# Tuning a nanobody against a DUF4406 domain-containing protein

The target was a DUF4406 domain-containing protein from Bacillota, possibly just one domain of it: MNKTKYYPLVYICSPFSGDVENNVIKAQKYSRYALDKGNIPIAPHLLFPQFMSDEKERRLAMHFNYVLLGKCEEVWVFGDNISPGMAEELKIAENRNMKIKYIKEVV

The starting binder was a 117-residue nanobody (VHH), numbered sequentially along its chain: QVQLVESGGGLVQPGGSLRLSCAASRSTSRFVAVGWYRQAPGKERESVASHVKFHDTEYADSVKGRFTISRDNAKNTVYLQMNSLKPEDTAVYYCTTYRLLELEKSWGQGTQVTVSS

Backbone model:
């Protein structure tokens, strides 16, 4: 029985609001990039909006994002601009002394 | 495919109010993003209001404080409340939605708003 390669969890920090259609496509590409580099990509902005209510569960969804962030070994920041949501995620990561990697050019 | 039907447009005097409705053929609770765009004759289509789940609502500077986007998931309807209307708001208004799982942006056919004396 072959041993499975270890894949650390990596938080995908990228824009979502604004041009949502384009940002979703980019977040998928960023997730693929992290996987190709030997990581399990964690992209909650591609997950929770599918089924959580903005009206009733906004604070809970943000909390879930931060819980998942804390479970990751690293945070990978994509794109040229830091959105307000990304800035908050980075503040939390910095307060926790997490390893943060900035990736400027994937596509 | 999501079908979007806008309504509520019409002729109104400056300073008046209108509420635009966008009825959706699918549950609006699953729309990750909703928005309103407008296009005046001879101009490019511009974003008026947009809301992405778990983010602040964004408005064009020209309508900020006067327009409010909202959604009623029980009625599968998205709204644009337009107050203090100006002649410059005259345009065809389009509803848009985005569904994450389907990677699908959808547009309605538009409703005319005319603001004049």
């Amino acid at each position: 029985m072959n041993k499975t390669k270890y894949y650390p969890l990596v938080y995908i920090c990228s824009p979502f609001s604004g041009d949502v259609e384009n940002n979703v496509i980019k977040a998928q590409k960023y997730s693929r990039y992290a996987l190709d580099k030997g990581n399990i990509p964690i992209a909650p902005h591609l997950l929770f909006p599918q089924f959580m209510s903005d009206e009733k569960e906004r604070r809970l969804a943000m909390h879930f994002n931060y819980v998942l962030l804390g479970k990751c070994e690293e945070v990978w920041v994509f794109g040229d601009n830091i959105s307000p949501g990304m800035a908050e995620e980075l503040k939390i990561a910095e307060n926790r002394n997490m390893k943060i990697k900035y990736i400027k050019e994937v596509v | 495919q999501v079908q979007l039907v806008e309504s509520g447009g019409g002729l109104v005097q400056p300073g008046g109010s209108l509420r635009l409705s966008c009825a959706a053929s699918r549950s609006t609770s699953r729309f990750v993003a909703v928005g309103w765009y407008r296009q005046a004759p001879g101009k490019e289509r511009e974003s008026v209001a947009s809301h992405v789940k778990f983010h602040d609502t964004e408005y064009a500077d020209s309508v900020k404080g006067r327009f409010t986007i909202s959604r009623d998931n029980a009625k599968n309807t998205v709204y644009l409340q337009m107050n203090s209307l100006k002649p410059e708001d005259t345009a065809v208004y389009y509803c848009t939605t985005y569904r994450l799982l389907e990677l699908e942006k959808s547009w309605g056919q538009g409703t005319q708003v005319t603001v004049s004396s």

The site combined loops with neighboring helices. One side presented target residues F16, S17, V20, E21 and V24. The other ran from L46 through P49 and Q50, along the loop carrying M52, S53 and D54, to R58 and A61. The nanobody's CDR2 reached both sides, CDR1 touched F16, V20 and P49, and CDR3 lay mostly against helical residues.

All structures and binding changes here came from computational prediction, with nothing measured in the lab. Each variant was built on the best design so far, called the baseline, and replaced it only by scoring above it. Substitutions always refer to the nanobody.

## CDR2 and CDR3 around target R58 and E21

The first variant combined F54R in CDR2 with Y98D in CDR3 and scored far below the starting design. F54 had packed among target P49, M52, S53, D54, R58 and A61, while Y98 had covered target V20, E21 and V24. The model could not place the variant reliably. Exchanging two rings for charges probably cost nonpolar packing, and may have set like charges against target R58 and E21.

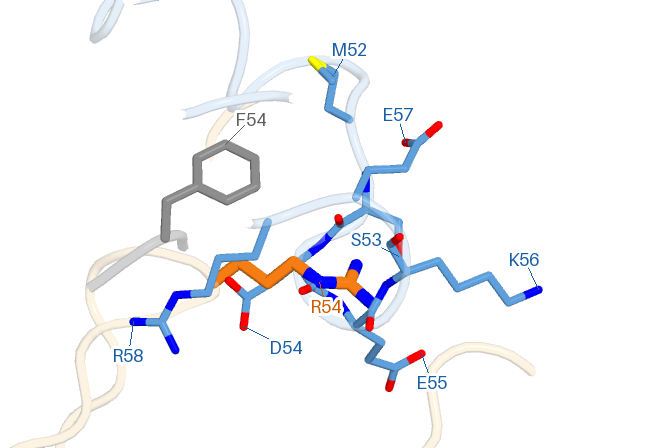
F54R laid onto the earlier design's pose near target M52, D54 and R58, with the old side chain gray, the new one orange and target residues blue. Dashes in these pictures mark polar contacts in a single prediction; the discussion ignores those that don't recur across predictions.

K105R, in CDR3, was computed to be favorable. The lysine had merely rested against target E21, whereas the arginine formed a salt bridge with it. Arginine's broad guanidinium group can meet both oxygens of a carboxylate, which plausibly explained the gain from so conservative a change. R105 entered the baseline.

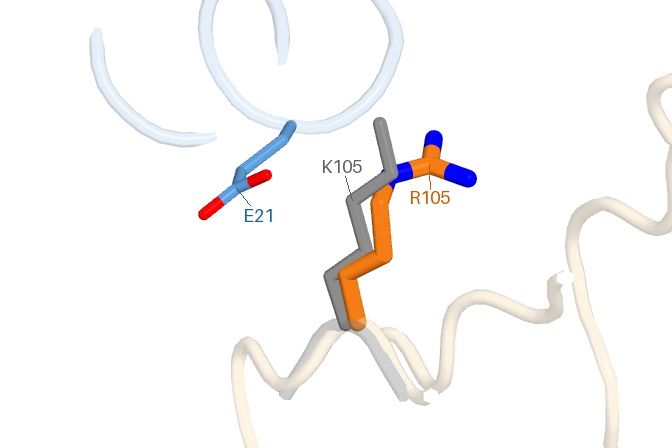
K105R beside target E21.

F54Y with H55D, both in CDR2, scored below the new baseline. The tyrosine gained a hydrogen bond to the target's M52 backbone and touched M62, but lost phenylalanine's packing against F48 and M52. The aspartate hydrogen-bonded to target S17 while giving up histidine's contact with F16. Nanobody H51 also lost its hydrogen bond to target D54. The new polar bonds apparently did not repay these losses.

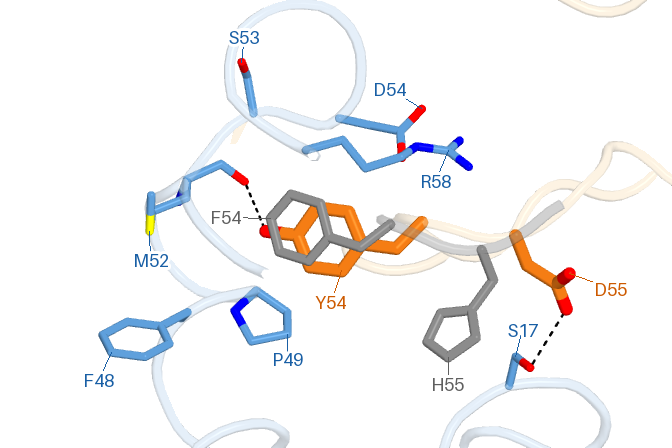
F54Y and H55D among target S17, F48, P49, M52 and R58.

Another CDR2 pair, V52I and D56T, was less likely to bind than the baseline, by the model. Isoleucine kept valine's contacts with target F16, S17 and V20 and added G18. Threonine, being uncharged, could not replace aspartate's salt bridge to target R58 and made no lasting contact. That was the visible loss, although crowding by the larger isoleucine could also have contributed.

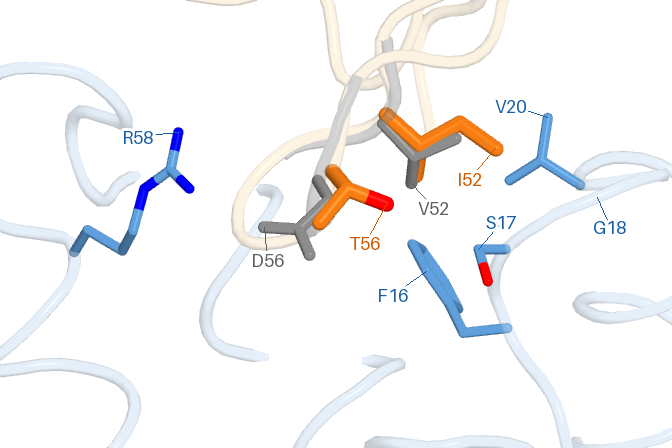
V52I and D56T with target F16, S17, G18, V20 and R58.

V32K in CDR1, together with F54W, was computed to be strongly unfavorable. V32 had sat against target F16 and P49, a nonpolar setting poorly suited to lysine's charge. Tryptophan kept position 54 aromatic but may have been too large for the space between target P49, M52 and R58. No dependable complex emerged to distinguish these explanations.

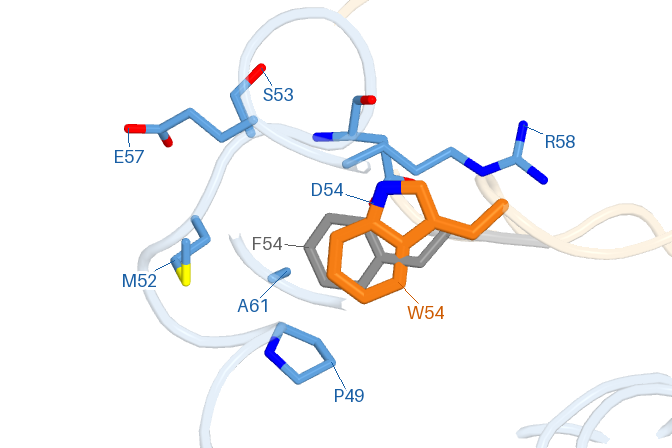
F54W near target P49, M52, R58 and A61.

The variant carrying F54L and R105Y fell far below the baseline, and its binding orientation was uncertain. Leucine was hydrophobic but lacked the flat ring that had fitted among target F48, P49 and M52. Tyrosine could not form arginine's salt bridge with target E21. Both sides of the site may therefore have been disturbed at once.

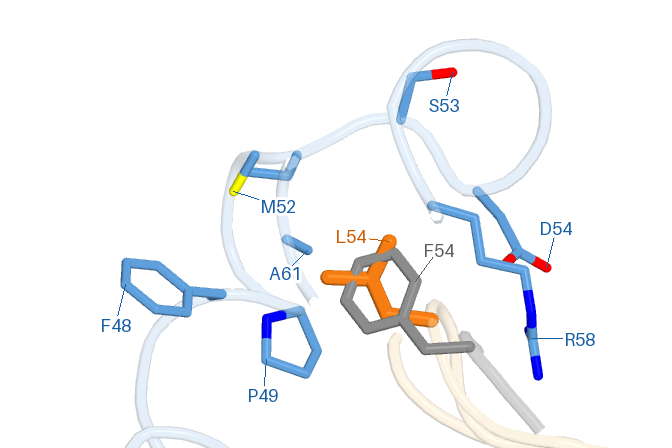
F54L with target F48, P49, M52, R58 and A61.

## The three CDRs between target P49 and V20

K53M in CDR2 and L100P in CDR3 made binding much less likely, by the model. K53 had donated hydrogen bonds to the backbone of target P49 and M52, which methionine's side chain cannot do. L100 had packed against target V24, L46 and Q50, and proline would both shorten that reach and constrain the loop. Either change could explain why no convincing arrangement was found.

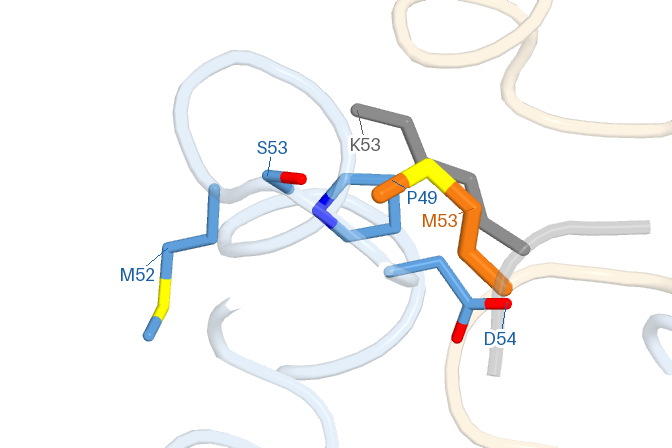
K53M beside target P49, M52, S53 and D54.

V52T in CDR2 with L103K in CDR3 scored about level with the baseline and was not kept. Threonine, nearly the same shape as valine, preserved the packing against target F16, S17 and V20. At position 103, a hydrogen bond from lysine to target Q28 replaced leucine's packing against that residue. Both positions seemed to accept these more polar side chains, without a net benefit.

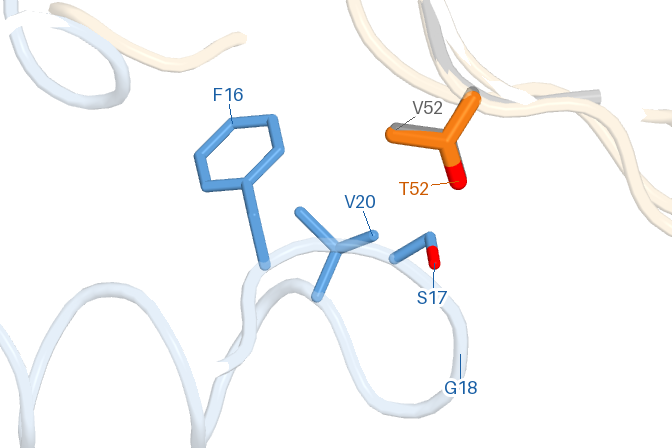
V52T next to target F16, S17, G18 and V20.

Pairing F54I with L103N was computed to be highly unfavorable, leaving no trustworthy model of the complex. Isoleucine branches close to the backbone and was unlikely to reproduce the ring's fit from target F48 to A61. Asparagine may also have fallen short of target Q28. Since position 103 had accepted lysine, suspicion fell mainly on F54I, though this pair could not establish that.

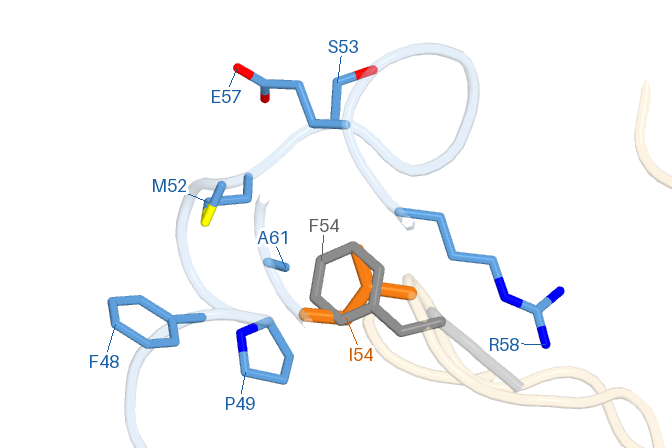
F54I among target F48, P49, M52, R58 and A61.

A33L in CDR1 plus Y98S scored well beneath the baseline. A33 had only grazed target V20, while Y98 had spread across V20, E21 and V24. Serine was too small to cover that surface, and leucine evidently did not compensate or brought problems of its own. The variant's placement was too uncertain to say more.

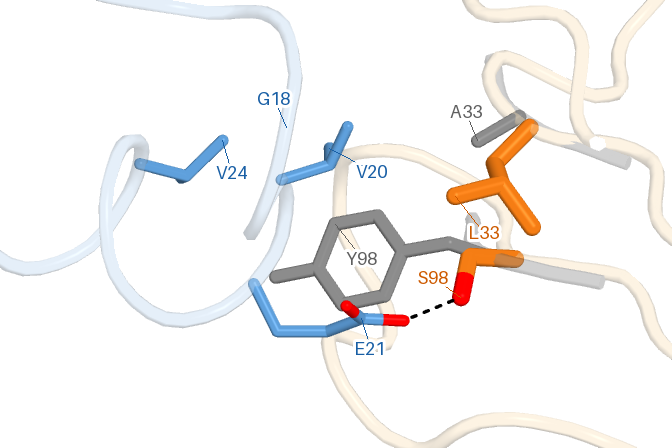
Y98S and A33L near target G18, V20, E21 and V24.

S29D, in CDR1, left the predicted binding essentially unchanged. Neither serine nor aspartate held a consistent contact with the target, so the added charge had no obvious partner. The baseline retained S29.

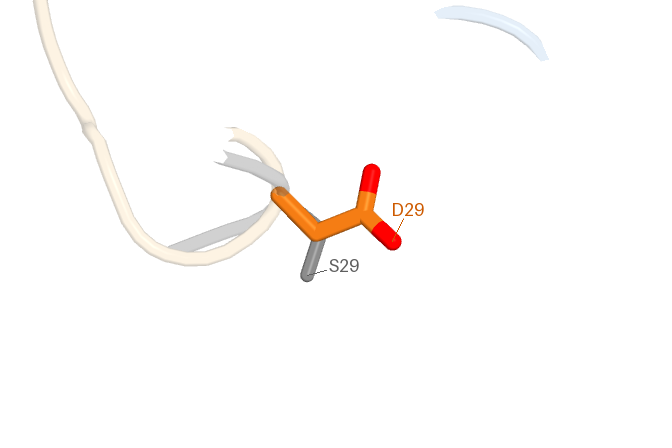
S29D, with no target residue close enough to be drawn.

A33G alone was far less likely to bind, by the model, which no longer settled on a reliable complex. Losing alanine's faint contact with target V20 hardly explained so large an effect. Glycine allows much more backbone freedom, so one possibility was that a side chain at position 33 helped hold CDR1 in shape.

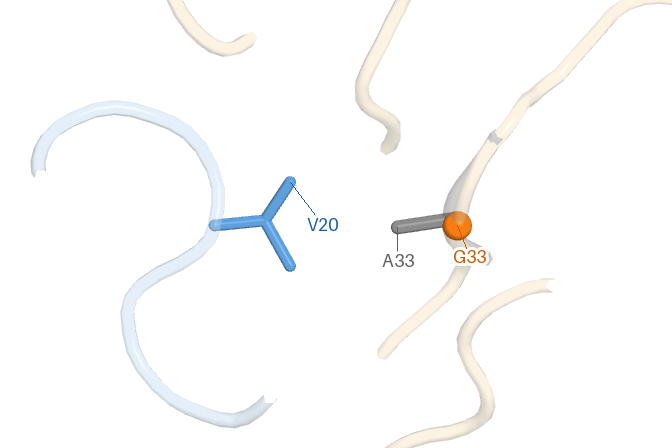
A33G beside target V20.

H51R and V52K, neighbors in CDR2, were together computed to be very unfavorable. H51 had hydrogen-bonded to target D54, and V52 had nestled against target F16, S17 and V20. Arginine can pair with aspartate in principle, but two long, positive side chains may not have fitted where compact ones had been. The model offered no credible geometry in which to check this.

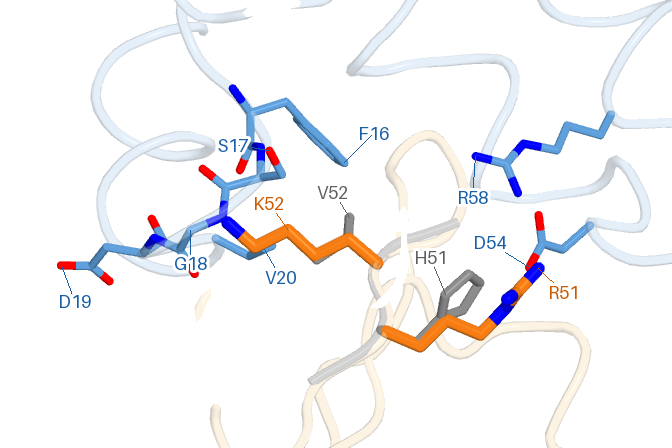
V52K and H51R laid onto the earlier design's pose, near target F16, S17, V20, D54 and R58.

## The rim of the interface and the residues it surrounds

S29D combined with L101R in CDR3 scored above the baseline, and both were carried forward. Position 29 still had no persistent target contact, and arginine only brushed target Q50, as leucine had. Because S29D alone had been neutral, the gain probably came from L101R or from the combination. The contacts did not explain it, although a polar residue can suit an exposed edge better than leucine.

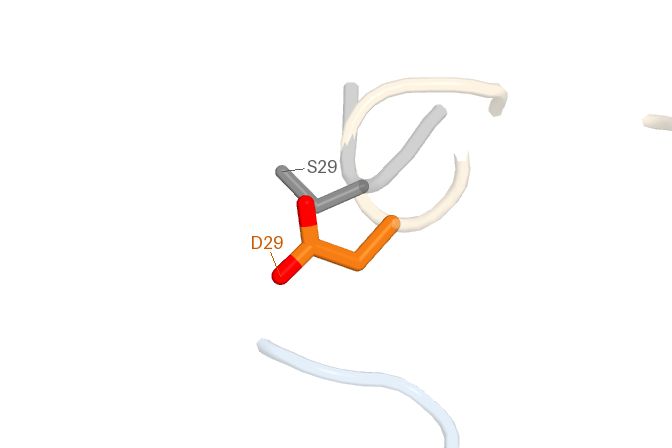
S29D in this variant, with no target residue near enough to appear.

A33R with Y98W scored far below the updated baseline. Arginine introduced length and positive charge where alanine had barely reached target V20, and tryptophan enlarged the ring lying against target V20 and E21. The two may have crowded the same patch, but the predicted complex was too doubtful to confirm it.

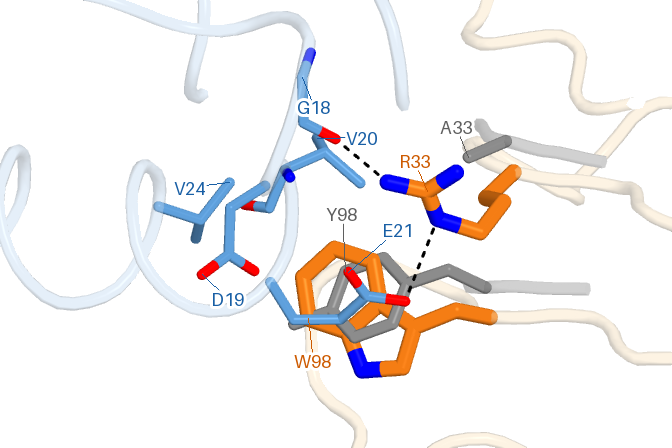
Y98W and A33R around target D19, V20, E21 and V24.

T28I in CDR1 and R99S in CDR3 were computed to be favorable together, and both joined the baseline. Neither position made a stable target contact before or after. Nanobody Y98, however, regained packing against target V24, which had been absent in the preceding baseline. This suggested an indirect effect on loop positioning, which could not be assigned to either substitution.

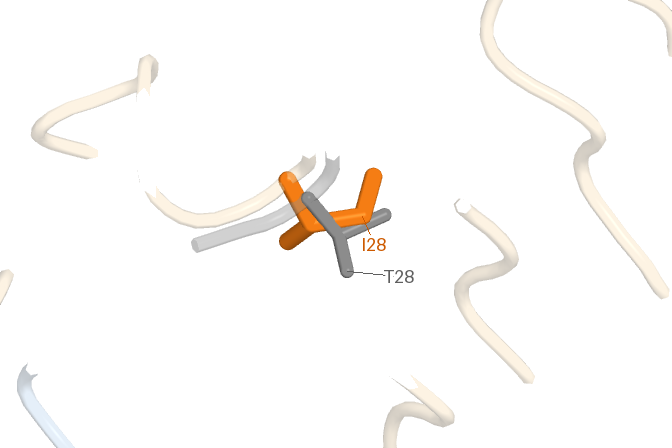
T28I, with no target residue within drawing range.

F54M on its own made the nanobody much less likely to bind, by the model. Methionine kept the packing against target M52, D54, R58 and A61, and the backbone hydrogen bonds to D54 and R58 survived. What disappeared was contact with target F48 and P49. This isolated change suggested that hydrophobicity was not enough here, and that the breadth and rigidity of phenylalanine's ring mattered.

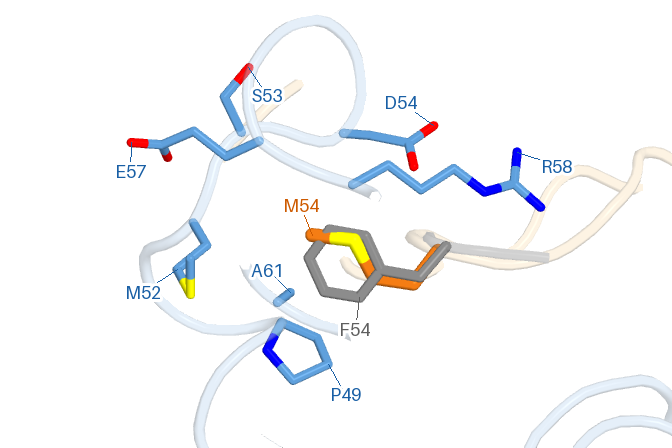
F54M among target P49, M52, D54, R58 and A61.

The combination of D56G and Y98V dropped far below the baseline. Glycine removed the salt bridge to target R58, and nanobody F54 and H55 also lost their backbone hydrogen bonds to that arginine, possibly because CDR2 had loosened. Valine still touched target V20 and E21 but, unlike tyrosine, did not reach V24. Either set of losses could have driven the result.

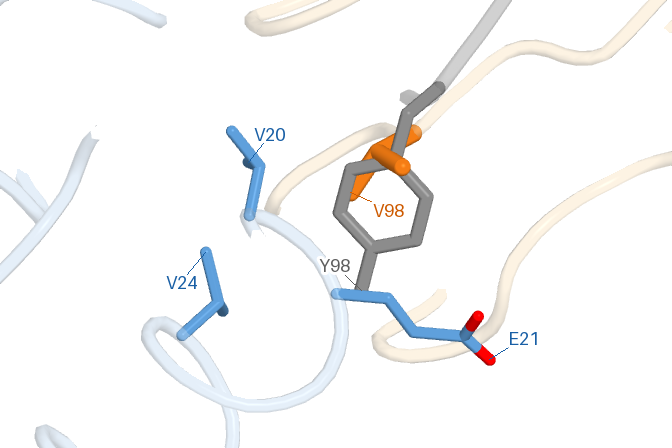
Y98V facing target V20, E21 and V24.

A33E with E102T in CDR3 was more likely to bind than the baseline, by the model, and both were kept. Glutamate packed against target V20, which alanine had scarcely touched, presumably using the nonpolar stem of its side chain. Position 102 stayed without a regular target contact, so its contribution was unclear. The gain came despite the loss of the salt bridge between nanobody D56 and target R58, suggesting that this bridge was dispensable here.

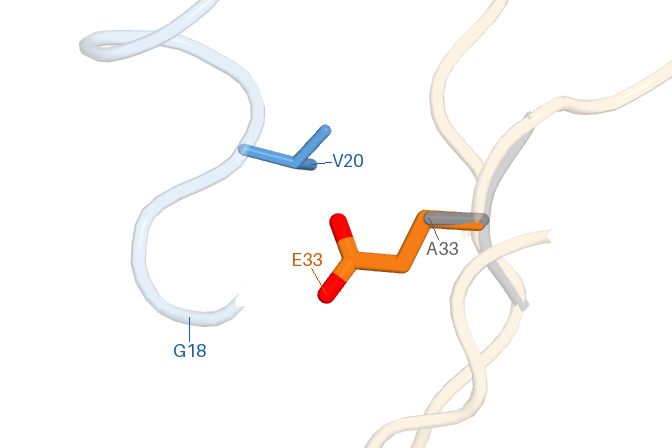
A33E near target G18 and V20.

## The assembled interface

The best design overall carried T28I, S29D, A33E, R99S, L101R, E102T and K105R: QVQLVESGGGLVQPGGSLRLSCAASRSIDRFVEVGWYRQAPGKERESVASHVKFHDTEYADSVKGRFTISRDNAKNTVYLQMNSLKPEDTAVYYCTTYSLRTLERSWGQGTQVTVSS

It scored far above the start, and its interface was predicted with confidence. CDR2 was unchanged in sequence. In this complex, nanobody D29 hydrogen-bonded to target S53 and the D54 backbone, and R101 to the target's Q50 backbone, bonds not seen when those substitutions were introduced. Framework residue N73 also hydrogen-bonded to target E55.

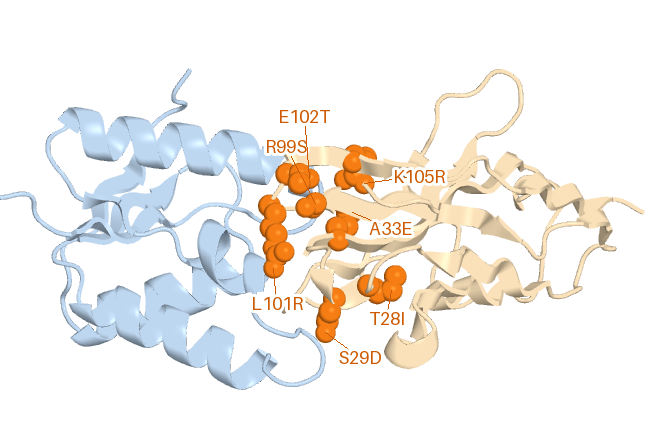
The whole final complex, with the target pale blue, the binder pale orange and side chains that differ from the start as orange spheres.

## What the target wants from a binder

The predictions favored a conserved CDR2, above all phenylalanine at position 54 against target P49, M52, R58 and A61. Every variant replacing it scored lower, though only methionine was tested alone. Around it, they favored H51 bonding to target D54, K53 donating hydrogen bonds to the target backbone, and compact valine or threonine at 52. V32 and H55 covered target F16.

In CDR3, the model favored arginine at 105 opposite target E21. The higher-scoring designs also kept tyrosine at 98 over target V20 and E21, and leucine at 100 against target V24 and L46, although those positions were only ever changed alongside others. Position 33 appeared to need a side chain: alanine and glutamate were accommodated, glycine was not, and leucine and arginine appeared only in unfavorable pairs.

The predictions argued against swapping the interface's aromatic rings, placing long positive residues at 32, 51 or 52, and introducing glycine or proline at contact positions. They favored preserving that core while varying the rim, where substitutions at 28, 29, 99, 101 and 102 accompanied computed gains.